A binder for this site on an Actinoplanes carboxymuconolactone decarboxylase family protein had to cover a largely helical patch of leucine, proline, valine and alanine, while accommodating the acidic and basic side chains around it. All structures and effects described here came from computational prediction, not measurement.

Target sequence: METAYGLTRPTFDDARDAVHRVHGPDGPDVWRELAKSAGLTGTEPDAVDRLLPLMTAADPTTRLCAVALQIRITSYDCLAAAHLEIRSQT

Starting nanobody: EVQLVESGGGLVQPGGSLRLSCTTSTSLFGFNAMGWYRQAPGKQRELVASIPRDGFTLYADSMKGRFTISRDNARNTVFLEMNNLTTEDTAVYYCNAIRYPNKYRIKEYWGQGTQVTVSS

The predicted pose of the binder on its target:
């Protein structure tokens, strides 16, 4: 299940769109190298997790995308874990 | 030529601890990030932890706060401290370095790996 309390876990497409948005005309070139280095085709279930160390190590603009994605991932994972714990106790 | 050499792997009992080391042939400041990945038999290689030169440290959520990455810049060494190990932590652990010559190009470097086996 990709939803926890109305949140979805960030996807490959979310990362691509973020990089394109923040880099404007340079977005496609920056993204192409990230996806190539990560070995991703866009269908992998953990694609965003493979991107994060590359994006966090990148230029400050790309790193902001990584920070935003990490916040969303952490929020999703914490809510999902809390949901499971509440159900197991009730 | 950039070289990464892992050490510290071995056999450990469940509940035990290990500290992995990765020594680089060049200054750690030459890399944008250092990291640890692992690959268990039959599984894809996965991130364990990444420590960028600038910014915040990343940990895979599945490590449940049991692992700590750190760096000693003076010794060109990155560490992975692993605690409360279980058999599911059995894997080859790889040191990784990331360098951006510019924002359009990425170079990655990998060590040969060190085996960690958790077994009673």
């Amino acid at each position: 299940m990709e939803t926890a309390y109305g949140l979805t876990r960030p996807t490959f497409d979310d990362a691509r769109d973020a990089v394109h948005r923040v880099h404007g005309p340079d977005g496609p070139d920056v993204w192409r190298e990230l996806a190539k280095s990560a070995g991703l085709t866009g269908t992998e279930p953990d694609a965003v997790d493979r991107l994060l160390p590359l994006m966090t190590a990148a230029d400050p603009t790309t790193r902001l995308c990584a920070v935003a994605l990490q916040i969303r991932i952490t929020s999703y994972d914490c809510l999902a874990a809390a949901h499971l714990e509440i159900r197991s106790q009730t | 030529e950039v070289q990464l050499v892992e050490s510290g792997g071995g056999l450990v009992q469940p509940g035990g601890s290990l500290r992995l080391s990765c020594t680089t042939s060049t200054s750690l400041f030459g890399f944008n990030a250092m990291g640890w990945y692992r690959q268990a038999p039959g599984k894809q290689r996965e991130l364990v932890a990444s420590i960028p030169r600038d910014g915040f440290t990343l940990y895979a959520d599945s490590m449940k706060g049991r692992f700590t990455i750190s760096r000693d810049n003076a010794r060109n060494t990155v560490f992975l401290e692993m605690n409360n190990l279980t058999t599911e932590d059995t894997a080859v652990y790889y040191c990784n370095a990331i360098r951006y010559p510019n924002k359009y190009r990425i170079k990655e470097y990998w060590g040969q790996g060190t085996q960690v086996t958790v077994s009673s």

Numbering runs sequentially along each chain, without an antibody scheme. In the starting model, the binder's CDR3 lay across target D26, V30, E33, L34 and L54, while its CDR2 met target L52, P53, T56, V67 and Q70. Each mutant was made from, and compared with, the best design so far, called the template. All mutations were in the binder.

## Mutant 1

Y104W+R105S, in CDR3, was predicted to impair binding severely. Tryptophan stayed against target D26, D29 and V30 but lost the tyrosine's hydrogen bond to D26. Binder residue 105 only grazed target E33, before and after. The larger ring or the loss of positive charge near acidic residues may have mattered.

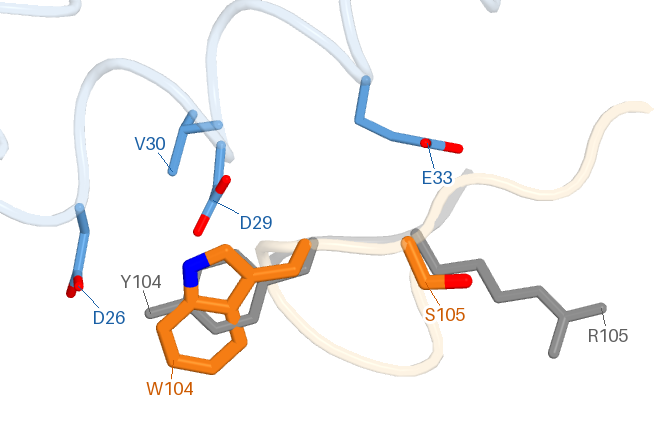
Y104W+R105S beside target D26, D29, V30 and E33, with old side chains gray, new ones orange and target residues blue. These views use one predicted model apiece and draw its polar contacts as dashes; a bond that most other predictions lack is treated as absent in the text.

## Mutant 2

P52D+K103Y was expected to be a far weaker binder, and could not be placed reliably. In the template, CDR2's P52 rested on target T56, and CDR3's K103 formed a salt bridge with target D26, which tyrosine cannot do. Either mutation could have been responsible.

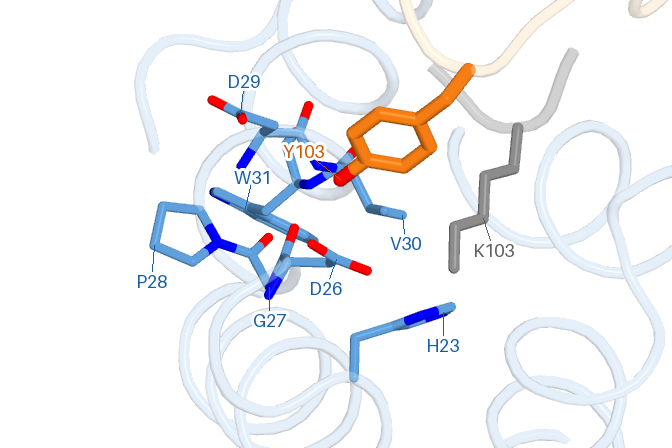
K103Y near target D26, D29 and V30, overlaid on the template's pose.

## Mutant 3

With M34L+D54E, the modelled interface improved, and this mutant became the template. In CDR2, D54 had only brushed target T56 and R63; glutamate, one methylene longer, formed a salt bridge with R63. That was the likelier source of the gain, since CDR1 residue 34 made no lasting contact in either form. Elsewhere, binder Q44 gained a hydrogen bond to target R50, and binder E108 eased off target L54.

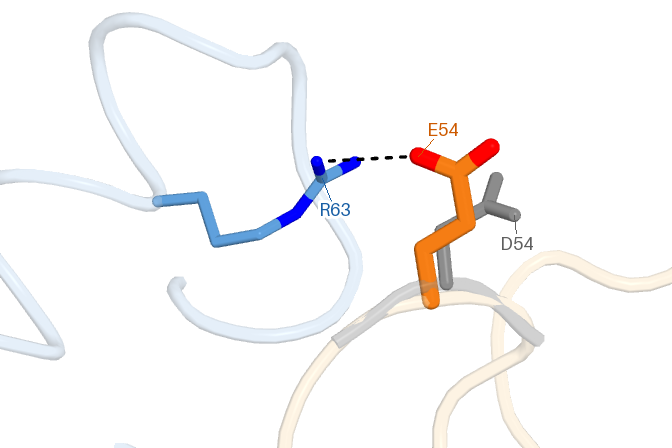
D54E beside target R63.

## Mutant 4

N32L+E54P was predicted to be strongly deleterious, and gave no dependable pose. CDR1's N32 had lain against target A57. Proline at binder position 54 removed the charge that paired with target R63 and may also have strained CDR2.

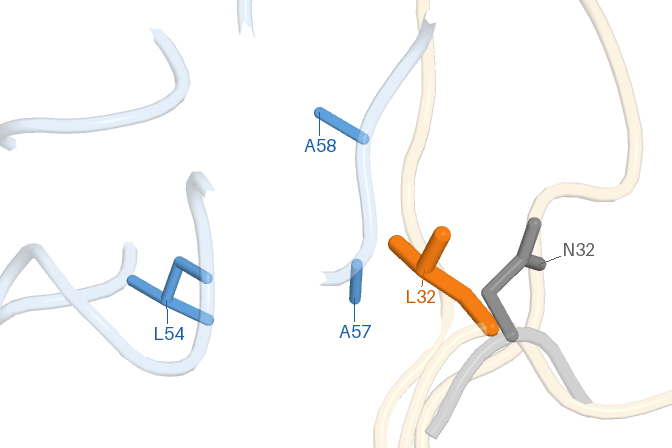
N32L near target L54, A57 and A58, overlaid on the template's pose.

## Mutant 5

R99K+E108M, in CDR3, was predicted to improve binding and was carried forward as the template. Binder E108 had just skimmed target S37 and L54, whereas methionine settled against L54. A flexible nonpolar chain plausibly suited that leucine better than a carboxylate did. Binder residue 99 had no persistent contact either way, though an indirect contribution remained possible.

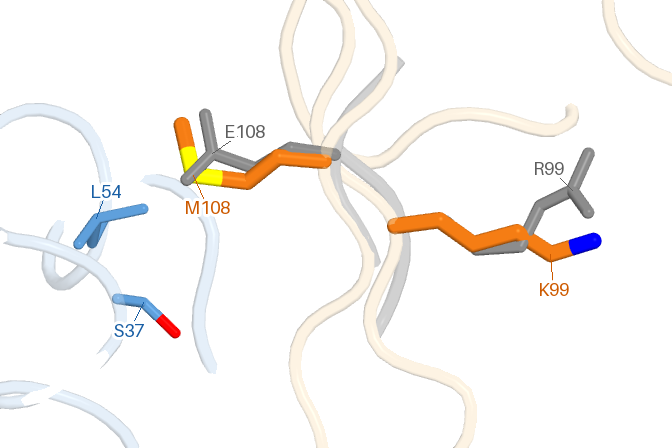
R99K+E108M with target S37 and L54.

## Mutant 6

P52N+M108Q was predicted to be about neutral, so the template stayed. Binder N52 replaced proline's packing with a hydrogen bond to the backbone of target T56. Binder Q108 kept the contact with target L54 and hydrogen-bonded to the backbone of target S37, while binder F56 left target V67. Gains and losses may have cancelled; position 108 seemed to accept a polar but uncharged chain.

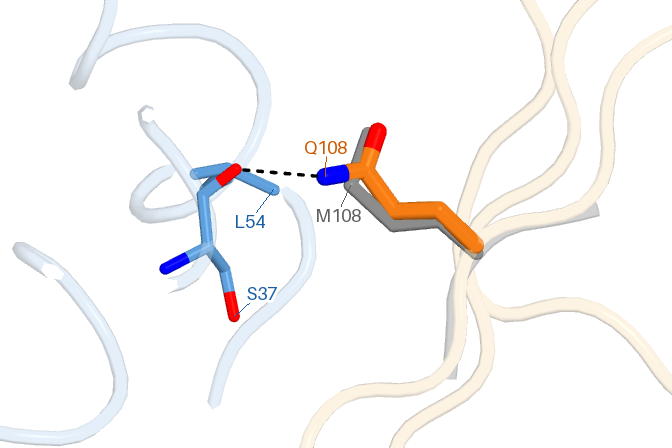
M108Q beside target S37 and L54.

## Mutant 7

The modelled interface deteriorated sharply with L58H+I106K, and no trustworthy pose emerged. CDR2's L58 had covered target L52 and P53. CDR3's I106 had nestled against target E33, L34 and S37, its backbone hydrogen-bonded to E33. Both mutations put polar groups where aliphatic side chains had packed, a possible cause.

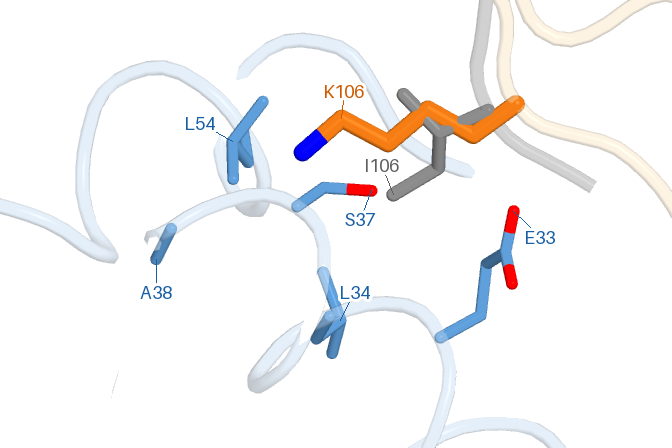
I106K near target E33, L34, S37 and L54, overlaid on the template's pose.

## Mutant 8

Y104T+I106L was expected to bind much more weakly, and its placement was uncertain. Threonine was probably too short to replace the binder's ring over target D26, D29 and V30. Leucine kept isoleucine's size but moved its branch, perhaps fitting target L34 less well.

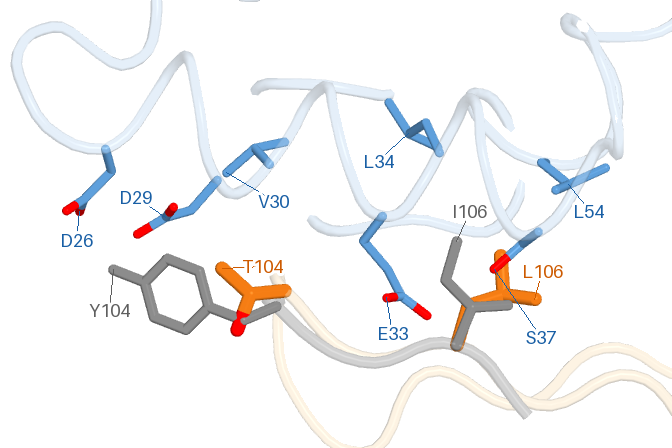
Y104T+I106L with target D26, V30, E33 and L34.

## Mutant 9

Y104V+I106M was predicted to impair binding greatly. Binder V104 touched target E33 instead of D26, D29 and V30. Binder M106 lay against target S37 and L54, losing L34 and the backbone hydrogen bond to E33. CDR3 had apparently slipped along the helix, and a new contact between binder A33 and target A57 did not compensate.

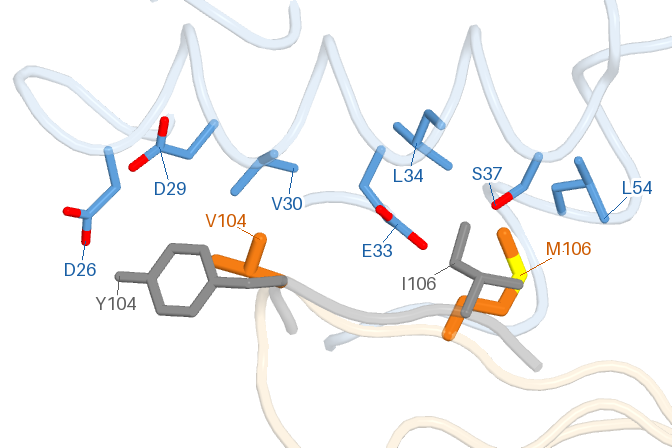
Y104V+I106M with target V30, E33, S37 and L54.

## Mutant 10

For F56E+Y100F, the prediction was strongly deleterious. In CDR2, glutamate gave up the phenylalanine's packing on target V67 and Q70. In CDR3, F100 still covered target A57 and A58 but lacked the hydroxyl that had bonded to the backbone of target L54. Either loss could have outweighed binder E54's new backbone hydrogen bond with target R63.

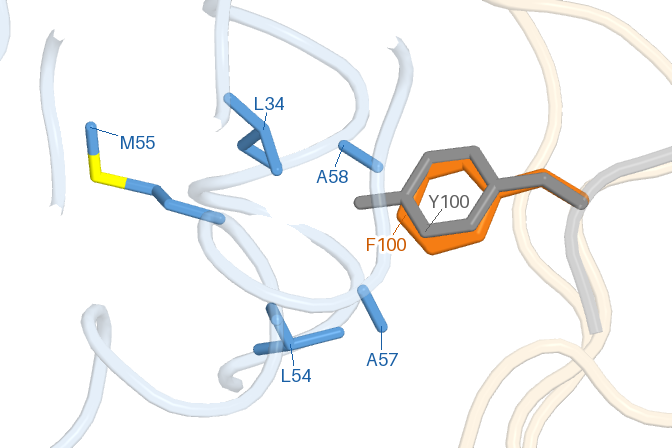
Y100F beside target L54, A57 and A58.

## Mutant 11

L58Y+R105H was expected to be a much weaker binder. Binder Y58 kept target P53 and hydrogen-bonded to the backbone of target D49, but left target L52. Binder H105, like arginine, hardly met target E33. Binder Y100 lost its hydrogen bond to the backbone of target L54, suggesting that the disturbance had spread across the interface.

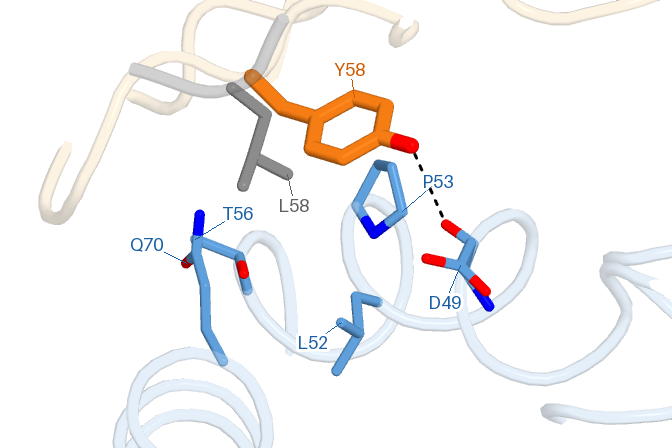
L58Y among target D49, L52 and P53.

## Mutant 12

S50W+F56W, in CDR2, was predicted to impair binding, and the nanobody adopted a different pose. Binder S50 had scarcely reached target P53, whereas W50 lay on target S75 and L79. Binder residue 56 exchanged target V67 and Q70 for L7 and S75. The original arrangement may have lacked room for both indole rings.

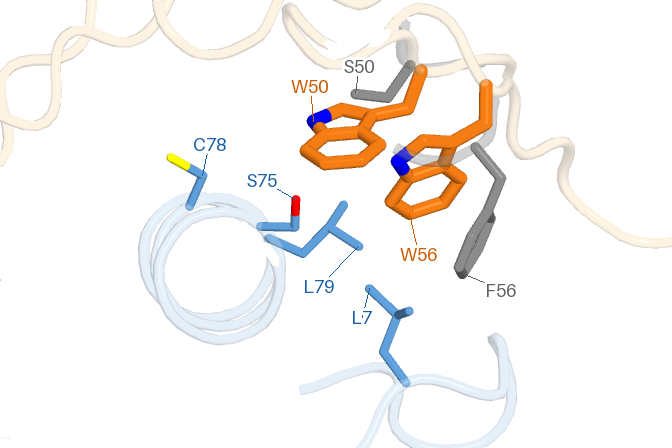
S50W+F56W near target L7, S75 and L79, with the old binder overlaid on the new pose.

## Mutant 13

With Y104E+I106T, the modelled interface deteriorated badly, leaving no credible pose. In the template's arrangement, binder E104 would have faced likely repulsion from target D26 and D29. Binder T106 kept isoleucine's branching but offered less nonpolar surface to target L34.

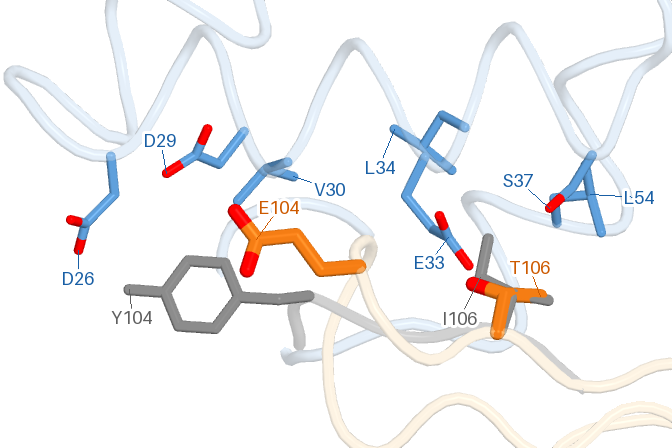
Y104E+I106T near target D26, D29 and L34, overlaid on the template's pose.

## Mutant 14

Y104F+R105W left predicted binding essentially unchanged, and the template was kept. Binder F104 lost the hydrogen bond to target D26 but still covered D26, D29 and V30, while binder W105 remained at the fringe of target E33. Neither the hydroxyl nor the positive charge therefore appeared essential. This pointed to ring shape in mutant 1, although the contacts did not explain that large drop.

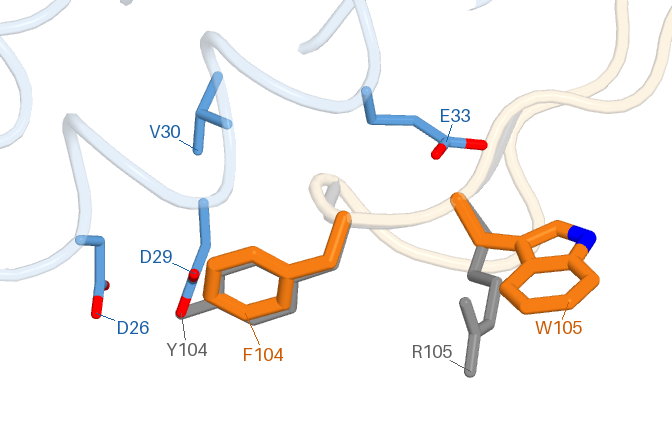
Y104F+R105W beside target D26, D29, V30 and E33.

## Mutant 15

N32Q+Y104V was predicted to be highly deleterious, with no reliable placement. Glutamine lengthened the binder side chain next to target A57, and valine removed the ring over target V30. Binder I106 was intact this time, which strengthened suspicion of Y104V without clearing N32Q.

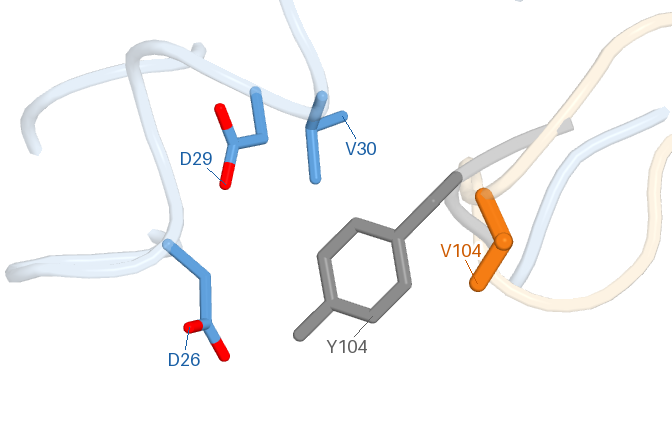
Y104V near target D26, D29 and V30, overlaid on the template's pose.

## Mutant 16

I98V+I106V, in CDR3, was expected to weaken binding substantially. Each side chain lost just one carbon. Binder V98 still met target L54, and binder V106 kept target E33 and S37 and the backbone hydrogen bond, but no longer reached target L34. That gap offered a plausible, though not isolated, explanation.

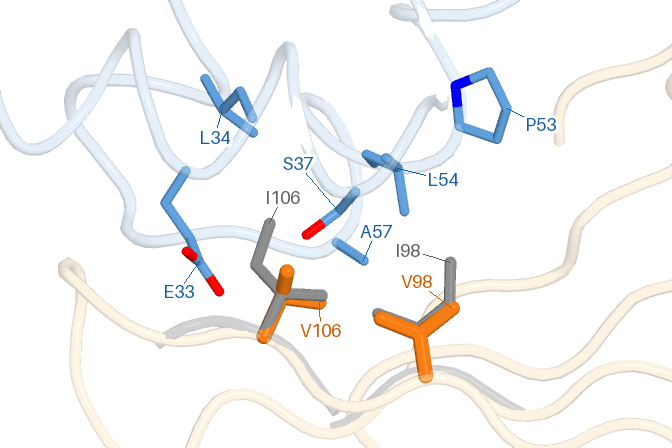
I98V+I106V with target E33, L34, S37 and L54.

## What the predictions favor

The best design was mutant 5, carrying M34L+D54E+R99K+E108M. It was expected to be a stronger binder than the starting nanobody, with moderate confidence in its modelled interface.

Final nanobody: EVQLVESGGGLVQPGGSLRLSCTTSTSLFGFNALGWYRQAPGKQRELVASIPREGFTLYADSMKGRFTISRDNARNTVFLEMNNLTTEDTAVYYCNAIKYPNKYRIKMYWGQGTQVTVSS

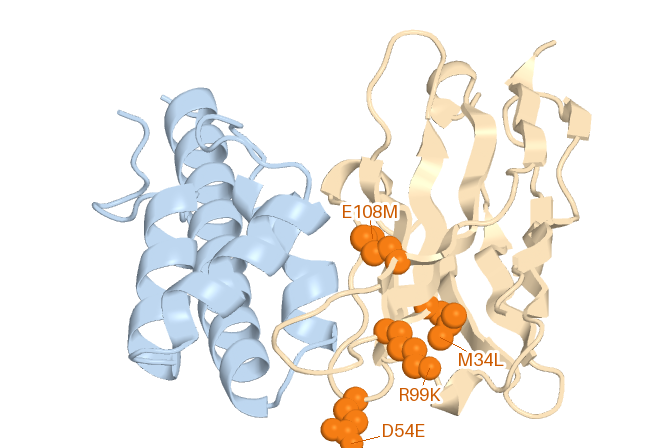
The final complex, with the target pale blue, the binder pale orange and mutated side chains as orange spheres.

Because mutations came in pairs, preferences at single positions remained inferences. In the binder's CDR3, the predictions favored tyrosine or phenylalanine at 104 over target V30, isoleucine at 106 reaching target L34, and methionine or glutamine at 108 against target L54. They also supported keeping binder I98 and Y100, with its backbone-binding hydroxyl, at target L54, and binder N32 at target A57.

In the binder's CDR2, they favored leucine at 58 on target L52 and P53, and phenylalanine at 56 on target V67 and Q70. Around this packing, they favored complementary charges: binder E54 for target R63 and binder K103 for target D26. Changes to avoid were small or acidic side chains at binder 104, replacing binder I106 even conservatively, and adding bulk or polarity at binder 56 and 58.